Interviewer: A phenylalanine stands out on a helix of our target, a tail assembly chaperone protein from an unclassified Caudoviricetes phage. The binder is a nanobody, numbered sequentially rather than by an antibody scheme.

The target sequence is: MIINGKEITAKPIDFNATIELNDLGGDIYSFGTKPLAALRAYLAYCEGVSAEEAGQEIEAHIIGGGGLSDLSTAFMKACDDSAFFKAMITKAKTAEKKQAKNA

The starting nanobody is: QVQLQESGGGLVQSGGSLRLSCAASRNISSFNLMGWYRQAPGNQRELVASIFADGLTSYVDSVKGRFTISRDIAENTVYLQMNSLNPEDTAVYYCKGLLYAGGLFFEYWGKGTQVTVSS

This is the structural model for those sequences.
Amino acid sequence: MIINGKEITAKPIDFNATIELNDLGGDIYSFGTKPLAALRAYLAYCEGVSAEEAGQEIEAHIIGGGGLSDLSTAFMKACDDSAFFKAMITKAKTAEKKQAKNA
Amino acid sequence: QVQLQESGGGLVQSGGSLRLSCAASRNISSFNLMGWYRQAPGNQRELVASIFADGLTSYVDSVKGRFTISRDIAENTVYLQMNSLNPEDTAVYYCKGLLYAGGLFFEYWGKGTQVTVSS
Repeated sequence: MIINGKEITAKPIDFNATIELNDLGGDIYSFGTKPLAALRAYLAYCEGVSAEEAGQEIEAHIIGGGGLSDLSTAFMKACDDSAFFKAMITKAKTAEKKQAKNA
Repeated sequence: QVQLQESGGGLVQSGGSLRLSCAASRNISSFNLMGWYRQAPGNQRELVASIFADGLTSYVDSVKGRFTISRDIAENTVYLQMNSLNPEDTAVYYCKGLLYAGGLFFEYWGKGTQVTVSS
């Protein structure tokens, strides 16, 4: 993806990535309600920069006529491809079926 | 269990428009995100557009300016307005919902609706 004229390689999201994203101010478990914080954290994570620097890059990118679709698409694809998220989804399906049976 | 049901697919001429609907059996504002994916024959299912719980939308480059994702919370429905369709948009379109609850992520898919664009 290209953000503020800089080519950035999207990184995969594993368990350790979720810890680093949280430290960067993005709780990826609540990204639906705080998507800008999650996207800023993901950009910072991909570049290896601070959340504040990533935020400045996002701002410059938008002022220059860019949008957030490429960044959010990269984040979404990383979640879709994540073996960690896939495992968590499988675990939730098992728990949901068990709760329905017990109800 | 959450149920997602797509509708609105069909056959349309190139340059035409379609509006897809995804009716949810639960309050759609409770999802972390909802989105549209598509799968053409012989290809992997791919993201098309998404809408976050706070209303932020996202689109892949191939549909920007032509497709619009929206929602009606009162009707528990997510829409995909597809304009300026071309044959490359031909695919089965799927609705996805992602929910975070009880420390877990729950993923729900509809059964899909066929969109066919003739030249």

What kind of evidence do we have?

Designer: Every complex is a computed model, and every outcome is a prediction drawn from it, not a measurement.

Interviewer: What does Gly103Asp do in the binder's CDR3?

Designer: The glycine has no assignable contacts, since the starting design lacks a reliable pose. The mutation ranks better and gives us a new parent sequence. Asp103 only grazes target Met88, so its contacts don't explain the gain.

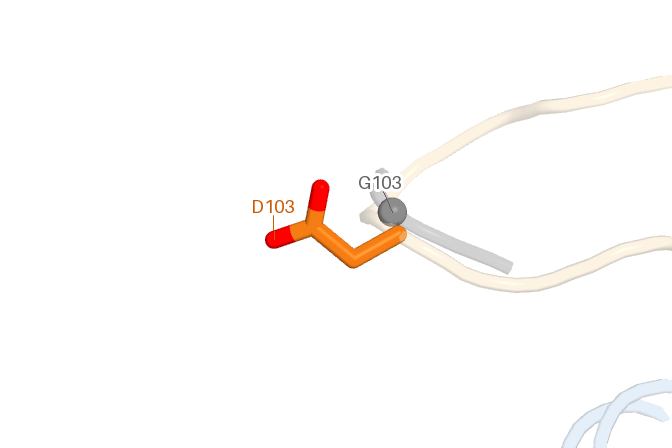
Gly103Asp, with the old residue gray and the new orange; target residues, blue in other close-ups, are too distant to draw. Here and below, any dashes link polar atoms that lie close in one sampled model; the text goes by what most predictions agree on, which may be fewer bonds.

Interviewer: And Ser58Asn, in CDR2?

Designer: The serine rests against target Ser69 and hydrogen-bonds to target Ser72. Predicted affinity is far lower with asparagine, and the binder cannot be placed reliably. The larger amide may not fit so near the helix.

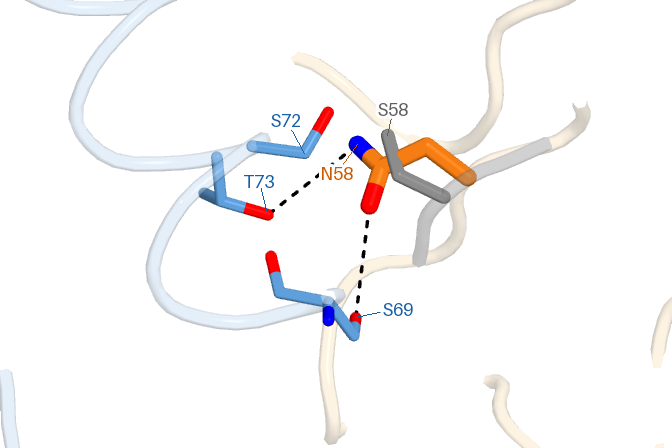
Ser58Asn beside target Ser69, Ser72 and Thr73.

Interviewer: What about Phe105Gly, in CDR3?

Designer: That ring nestles among target Tyr29, Phe31, Phe85 and Met88. The design ranks far worse. No dependable pose remains, probably because glycine leaves a hydrophobic pocket empty and loosens the loop.

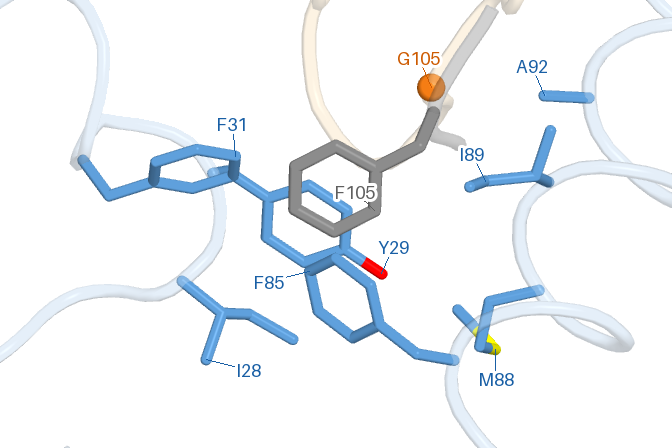
Phe105Gly amid target residues including Tyr29, Phe31, Phe85 and Met88.

Interviewer: How does Tyr108Gly fare, at the end of that loop?

Designer: The tyrosine lies against target Glu96 and hydrogen-bonds to it. This design is expected to be a far weaker binder. Its placement becomes uncertain, plausibly because glycine supplies neither interaction.

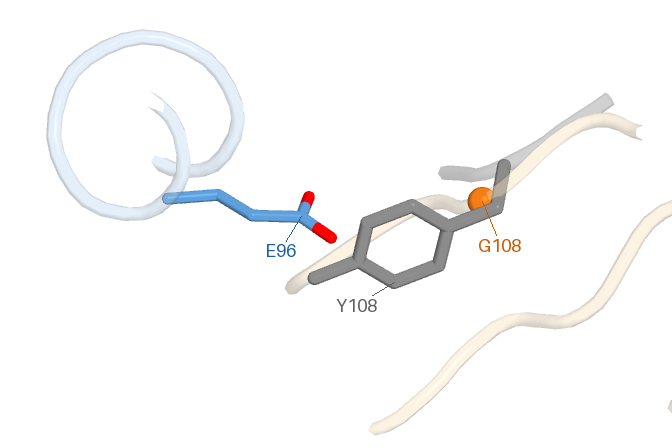
Tyr108Gly near target Glu96.

Interviewer: What happens with the charge reversal next door, Glu107Lys?

Designer: The glutamate leans on target Ile89. Predicted affinity decreases sharply, and no convincing complex emerges. That contact alone doesn't explain it, since lysine also has a nonpolar stretch to offer.

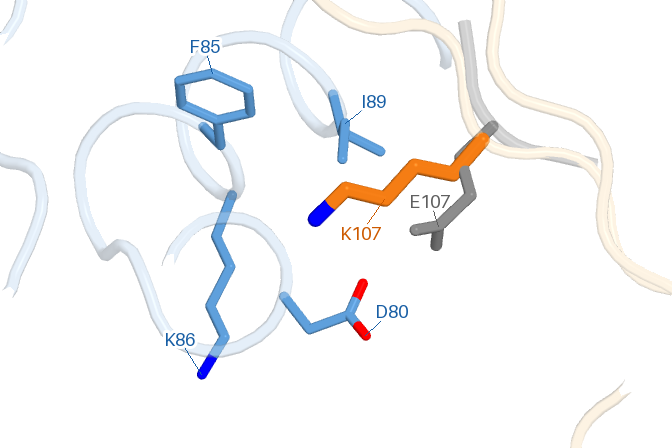
Glu107Lys laid onto the parent's pose, with target Asp80, Phe85, Lys86 and Ile89.

Interviewer: And Phe105Val?

Designer: This again replaces the ring among target Tyr29, Phe31, Phe85 and Met88. It is strongly disfavored by the calculation, with no settled pose. Together with glycine, valine suggests that the pocket needs a large, perhaps aromatic, side chain and that hydrophobicity alone is insufficient.

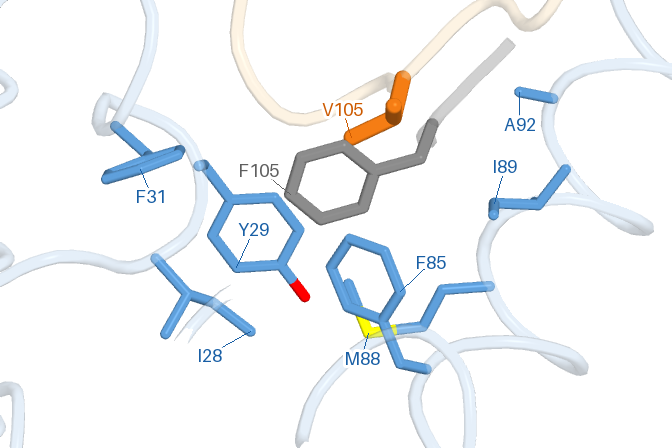
Phe105Val amid target residues including Tyr29, Phe31, Phe85 and Met88.

Interviewer: What does Ser50Leu do in CDR2?

Designer: The serine scarcely reaches target Met76. Predicted affinity increases, and Leu50 joins Asp103 in the parent sequence. Leucine now presses against the methionine, a nonpolar match that probably outweighs the lost packing between binder Ala53 and target Gly32.

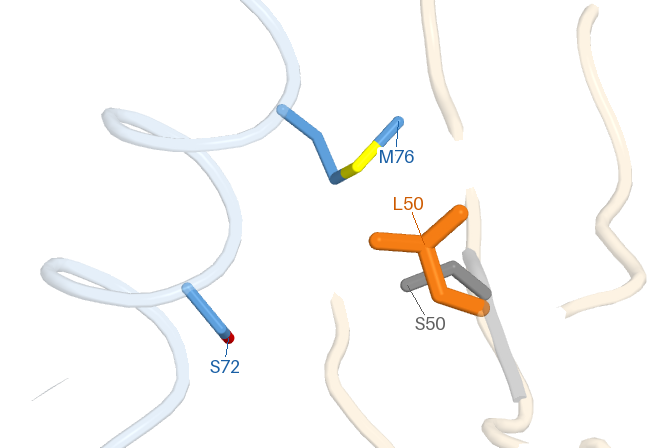
Ser50Leu with target Ser72 and Met76.

Interviewer: How about Ser58Ala?

Designer: The serine still touches target Ser69 and hydrogen-bonds to target Ser72. Alanine is favored by the calculation and enters the parent sequence. It keeps the Ser69 contact without the hydrogen bond. Elsewhere, binder Asn32 gains packing against target Phe31, while binder Phe52 loses it against target Gly32. Given the asparagine result, small size seems to matter more here than hydrogen bonding.

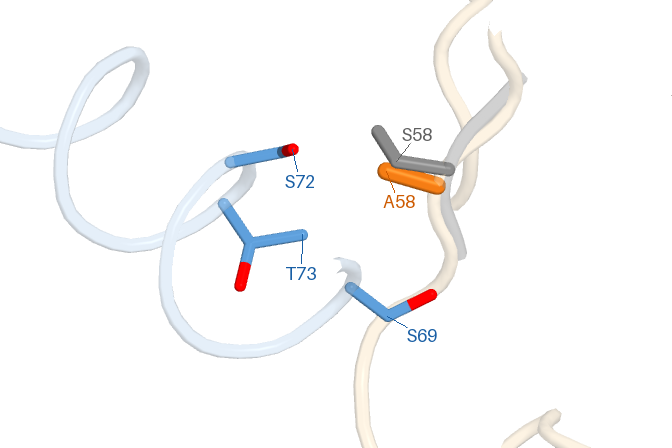
Ser58Ala beside target Ser69, Ser72 and Thr73.

Interviewer: What comes of Tyr108Asn?

Designer: In the parent sequence, the tyrosine has both packing and a hydrogen bond with target Glu96. The design ranks worse. Asparagine holds no consistent target contact, probably being too short. Binder Asn32 also loses its packing with target Phe31, as does framework Leu47 with target Met76.

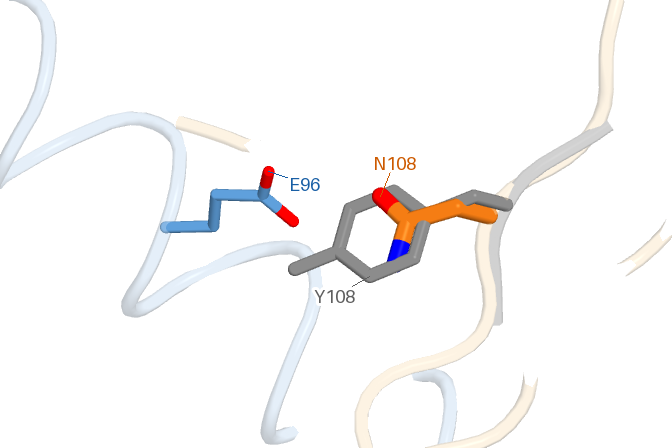
Tyr108Asn near target Glu96.

Interviewer: And Leu56Ser, in CDR2?

Designer: The leucine covers target Pro35. Predicted affinity is much lower with serine, and the pose is unresolved. A small polar group is probably a poor partner for proline's nonpolar ring.

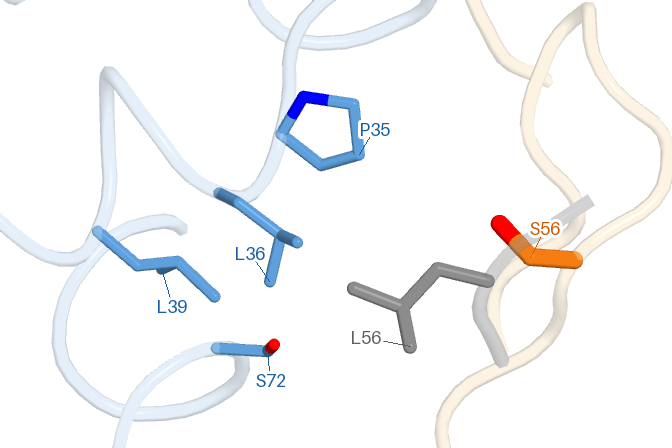
Leu56Ser with target Pro35, Leu36, Leu39 and Ser72.

Interviewer: What about Phe52Asn, in the same loop?

Designer: This ring spans target Phe31, Pro35 and Ser72. The design is expected to be a much weaker binder. It finds no reliable placement, presumably because a short amide cannot fill the space between those residues.

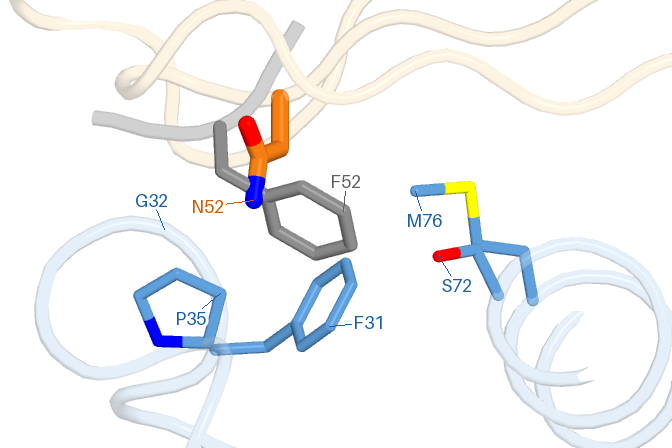
Phe52Asn with target Phe31, Gly32, Pro35, Ser72 and Met76.

Interviewer: How does Asp54Asn fare, also in CDR2?

Designer: The aspartate sits against target Pro35, and its backbone hydrogen-bonds to the backbone of target Gly32. The mutation ranks far worse. Asparagine loses that bond and merely brushes Pro35, while binder Phe105 loses its packing with target Phe31. Since the bond involves only backbone atoms, aspartate may act indirectly, by holding the turn in shape.

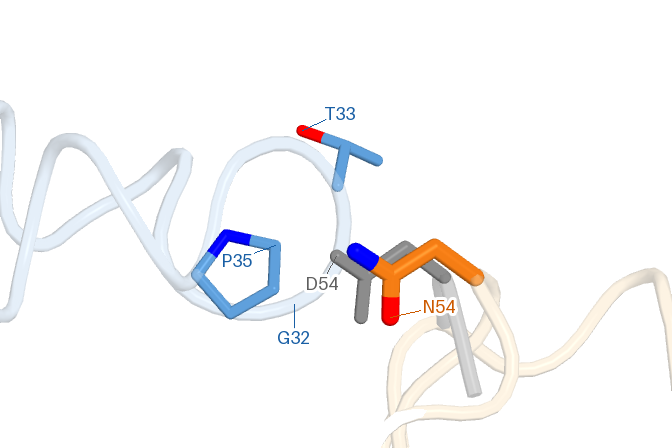
Asp54Asn beside target Gly32, Thr33 and Pro35.

Interviewer: And Asp54His?

Designer: The starting point is the same backbone bond to target Gly32 and contact with target Pro35. Predicted affinity decreases steeply, leaving no trustworthy pose. Histidine, like asparagine, may fail to support the turn as a compact carboxylate does.

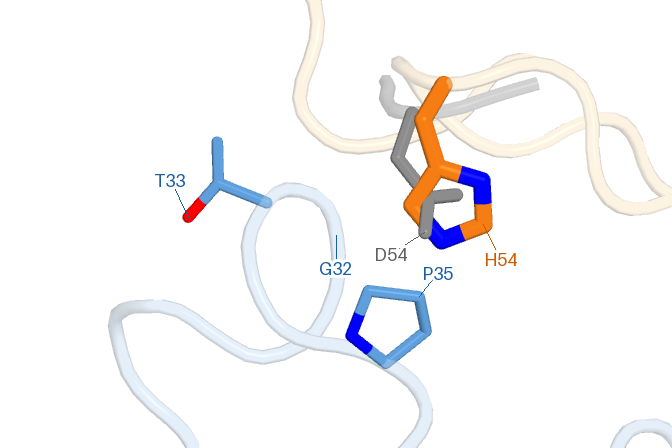
Asp54His beside target Gly32, Thr33 and Pro35.

Interviewer: What does Tyr108Trp do?

Designer: It replaces the tyrosine that lies against and hydrogen-bonds to target Glu96. Predicted affinity is lower. Tryptophan hardly meets the glutamate. Taken with glycine and asparagine, this suggests that tyrosine's particular reach and hydroxyl both count.

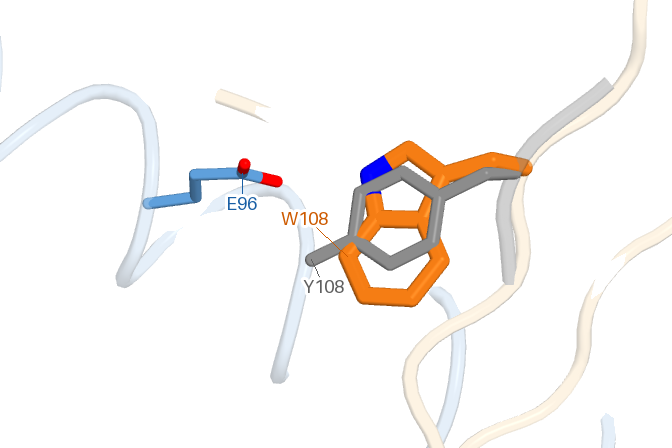
Tyr108Trp near target Glu96.

Interviewer: What about Phe106Ala, in CDR3?

Designer: The ring lies across target Ala92 and Glu96. Alanine is disfavored by the calculation. It only skims both, and binder Asn32 loses its packing with target Phe31. Binder Glu107 is no longer close to the like-charged target Asp80, but any relief apparently fails to repay the lost packing.

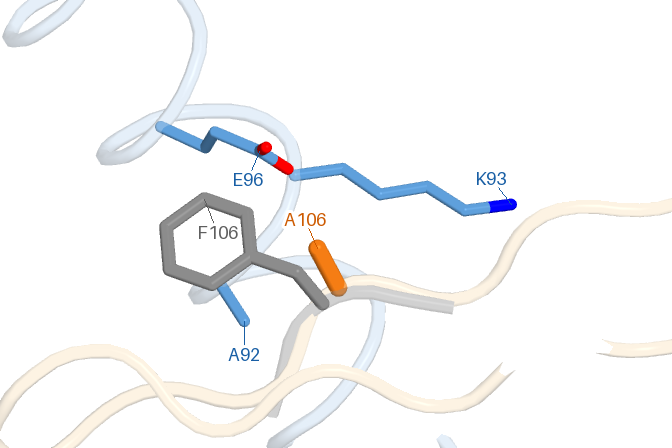
Phe106Ala with target Ala92, Lys93 and Glu96.

Interviewer: And Leu104Phe, in that loop too?

Designer: The leucine rests on target Lys91 and Ala92. This design ranks worse. Phenylalanine keeps both contacts, but binder Leu47 loses its packing with target Met76. The local contacts don't explain the result, though the bulkier ring might shift the binder.

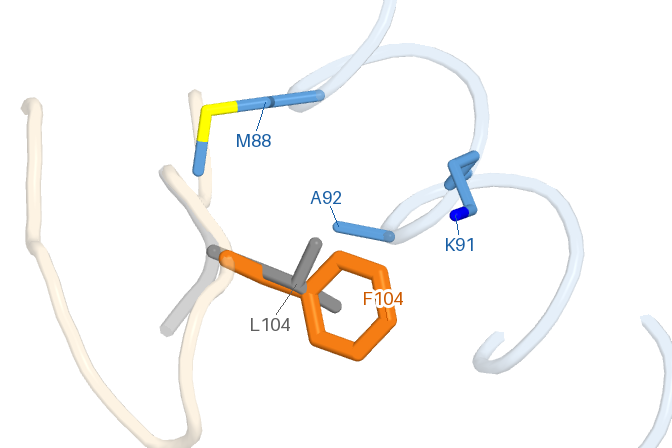
Leu104Phe with target Met88, Lys91 and Ala92.

Interviewer: Which design is best overall?

Designer: The one carrying Gly103Asp, Ser50Leu and Ser58Ala. It ranks far better than the start, and its interface is predicted with moderate confidence.

Its sequence is: QVQLQESGGGLVQSGGSLRLSCAASRNISSFNLMGWYRQAPGNQRELVALIFADGLTAYVDSVKGRFTISRDIAENTVYLQMNSLNPEDTAVYYCKGLLYAGDLFFEYWGKGTQVTVSS

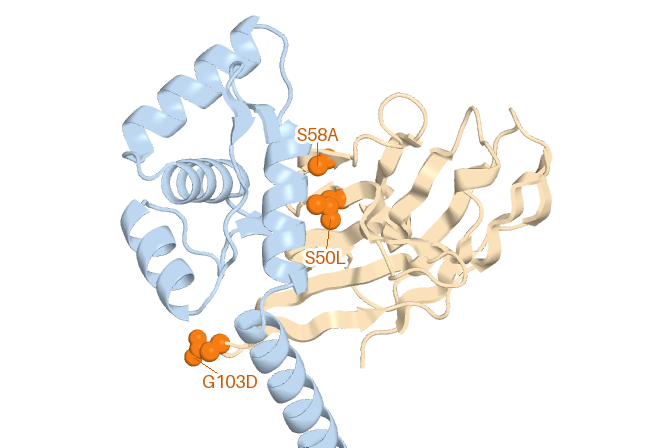
The final complex, with the target pale blue, the binder pale orange and the side chains that differ from the start as orange spheres.

Interviewer: So what does this target want from a binder?

Designer: The predictions favor hydrophobic cover around target Phe31, with large rings at binder positions 52 and 105. In CDR2, they favor Leu50 against target Met76, Leu56 against target Pro35, a small alanine at 58, and Asp54 where the two backbones meet. In CDR3, they favor Leu104, Phe106 and Tyr108 along the target helix from Lys91 to Glu96, plus Asp103 and Glu107 for less clear reasons. The final model also has salt bridges from binder Lys64 to target Asp70 and from binder Lys96 to target Asp80, though no mutation tests them.

On the binder, the calculations argue against shrinking the aromatic residues, putting small polar groups at 52 or 56, replacing Asp54 or reversing the charge at 107. Extra bulk is favored at 50, where it appears to fill a gap, but not as asparagine at 58, phenylalanine at 104 or tryptophan at 108.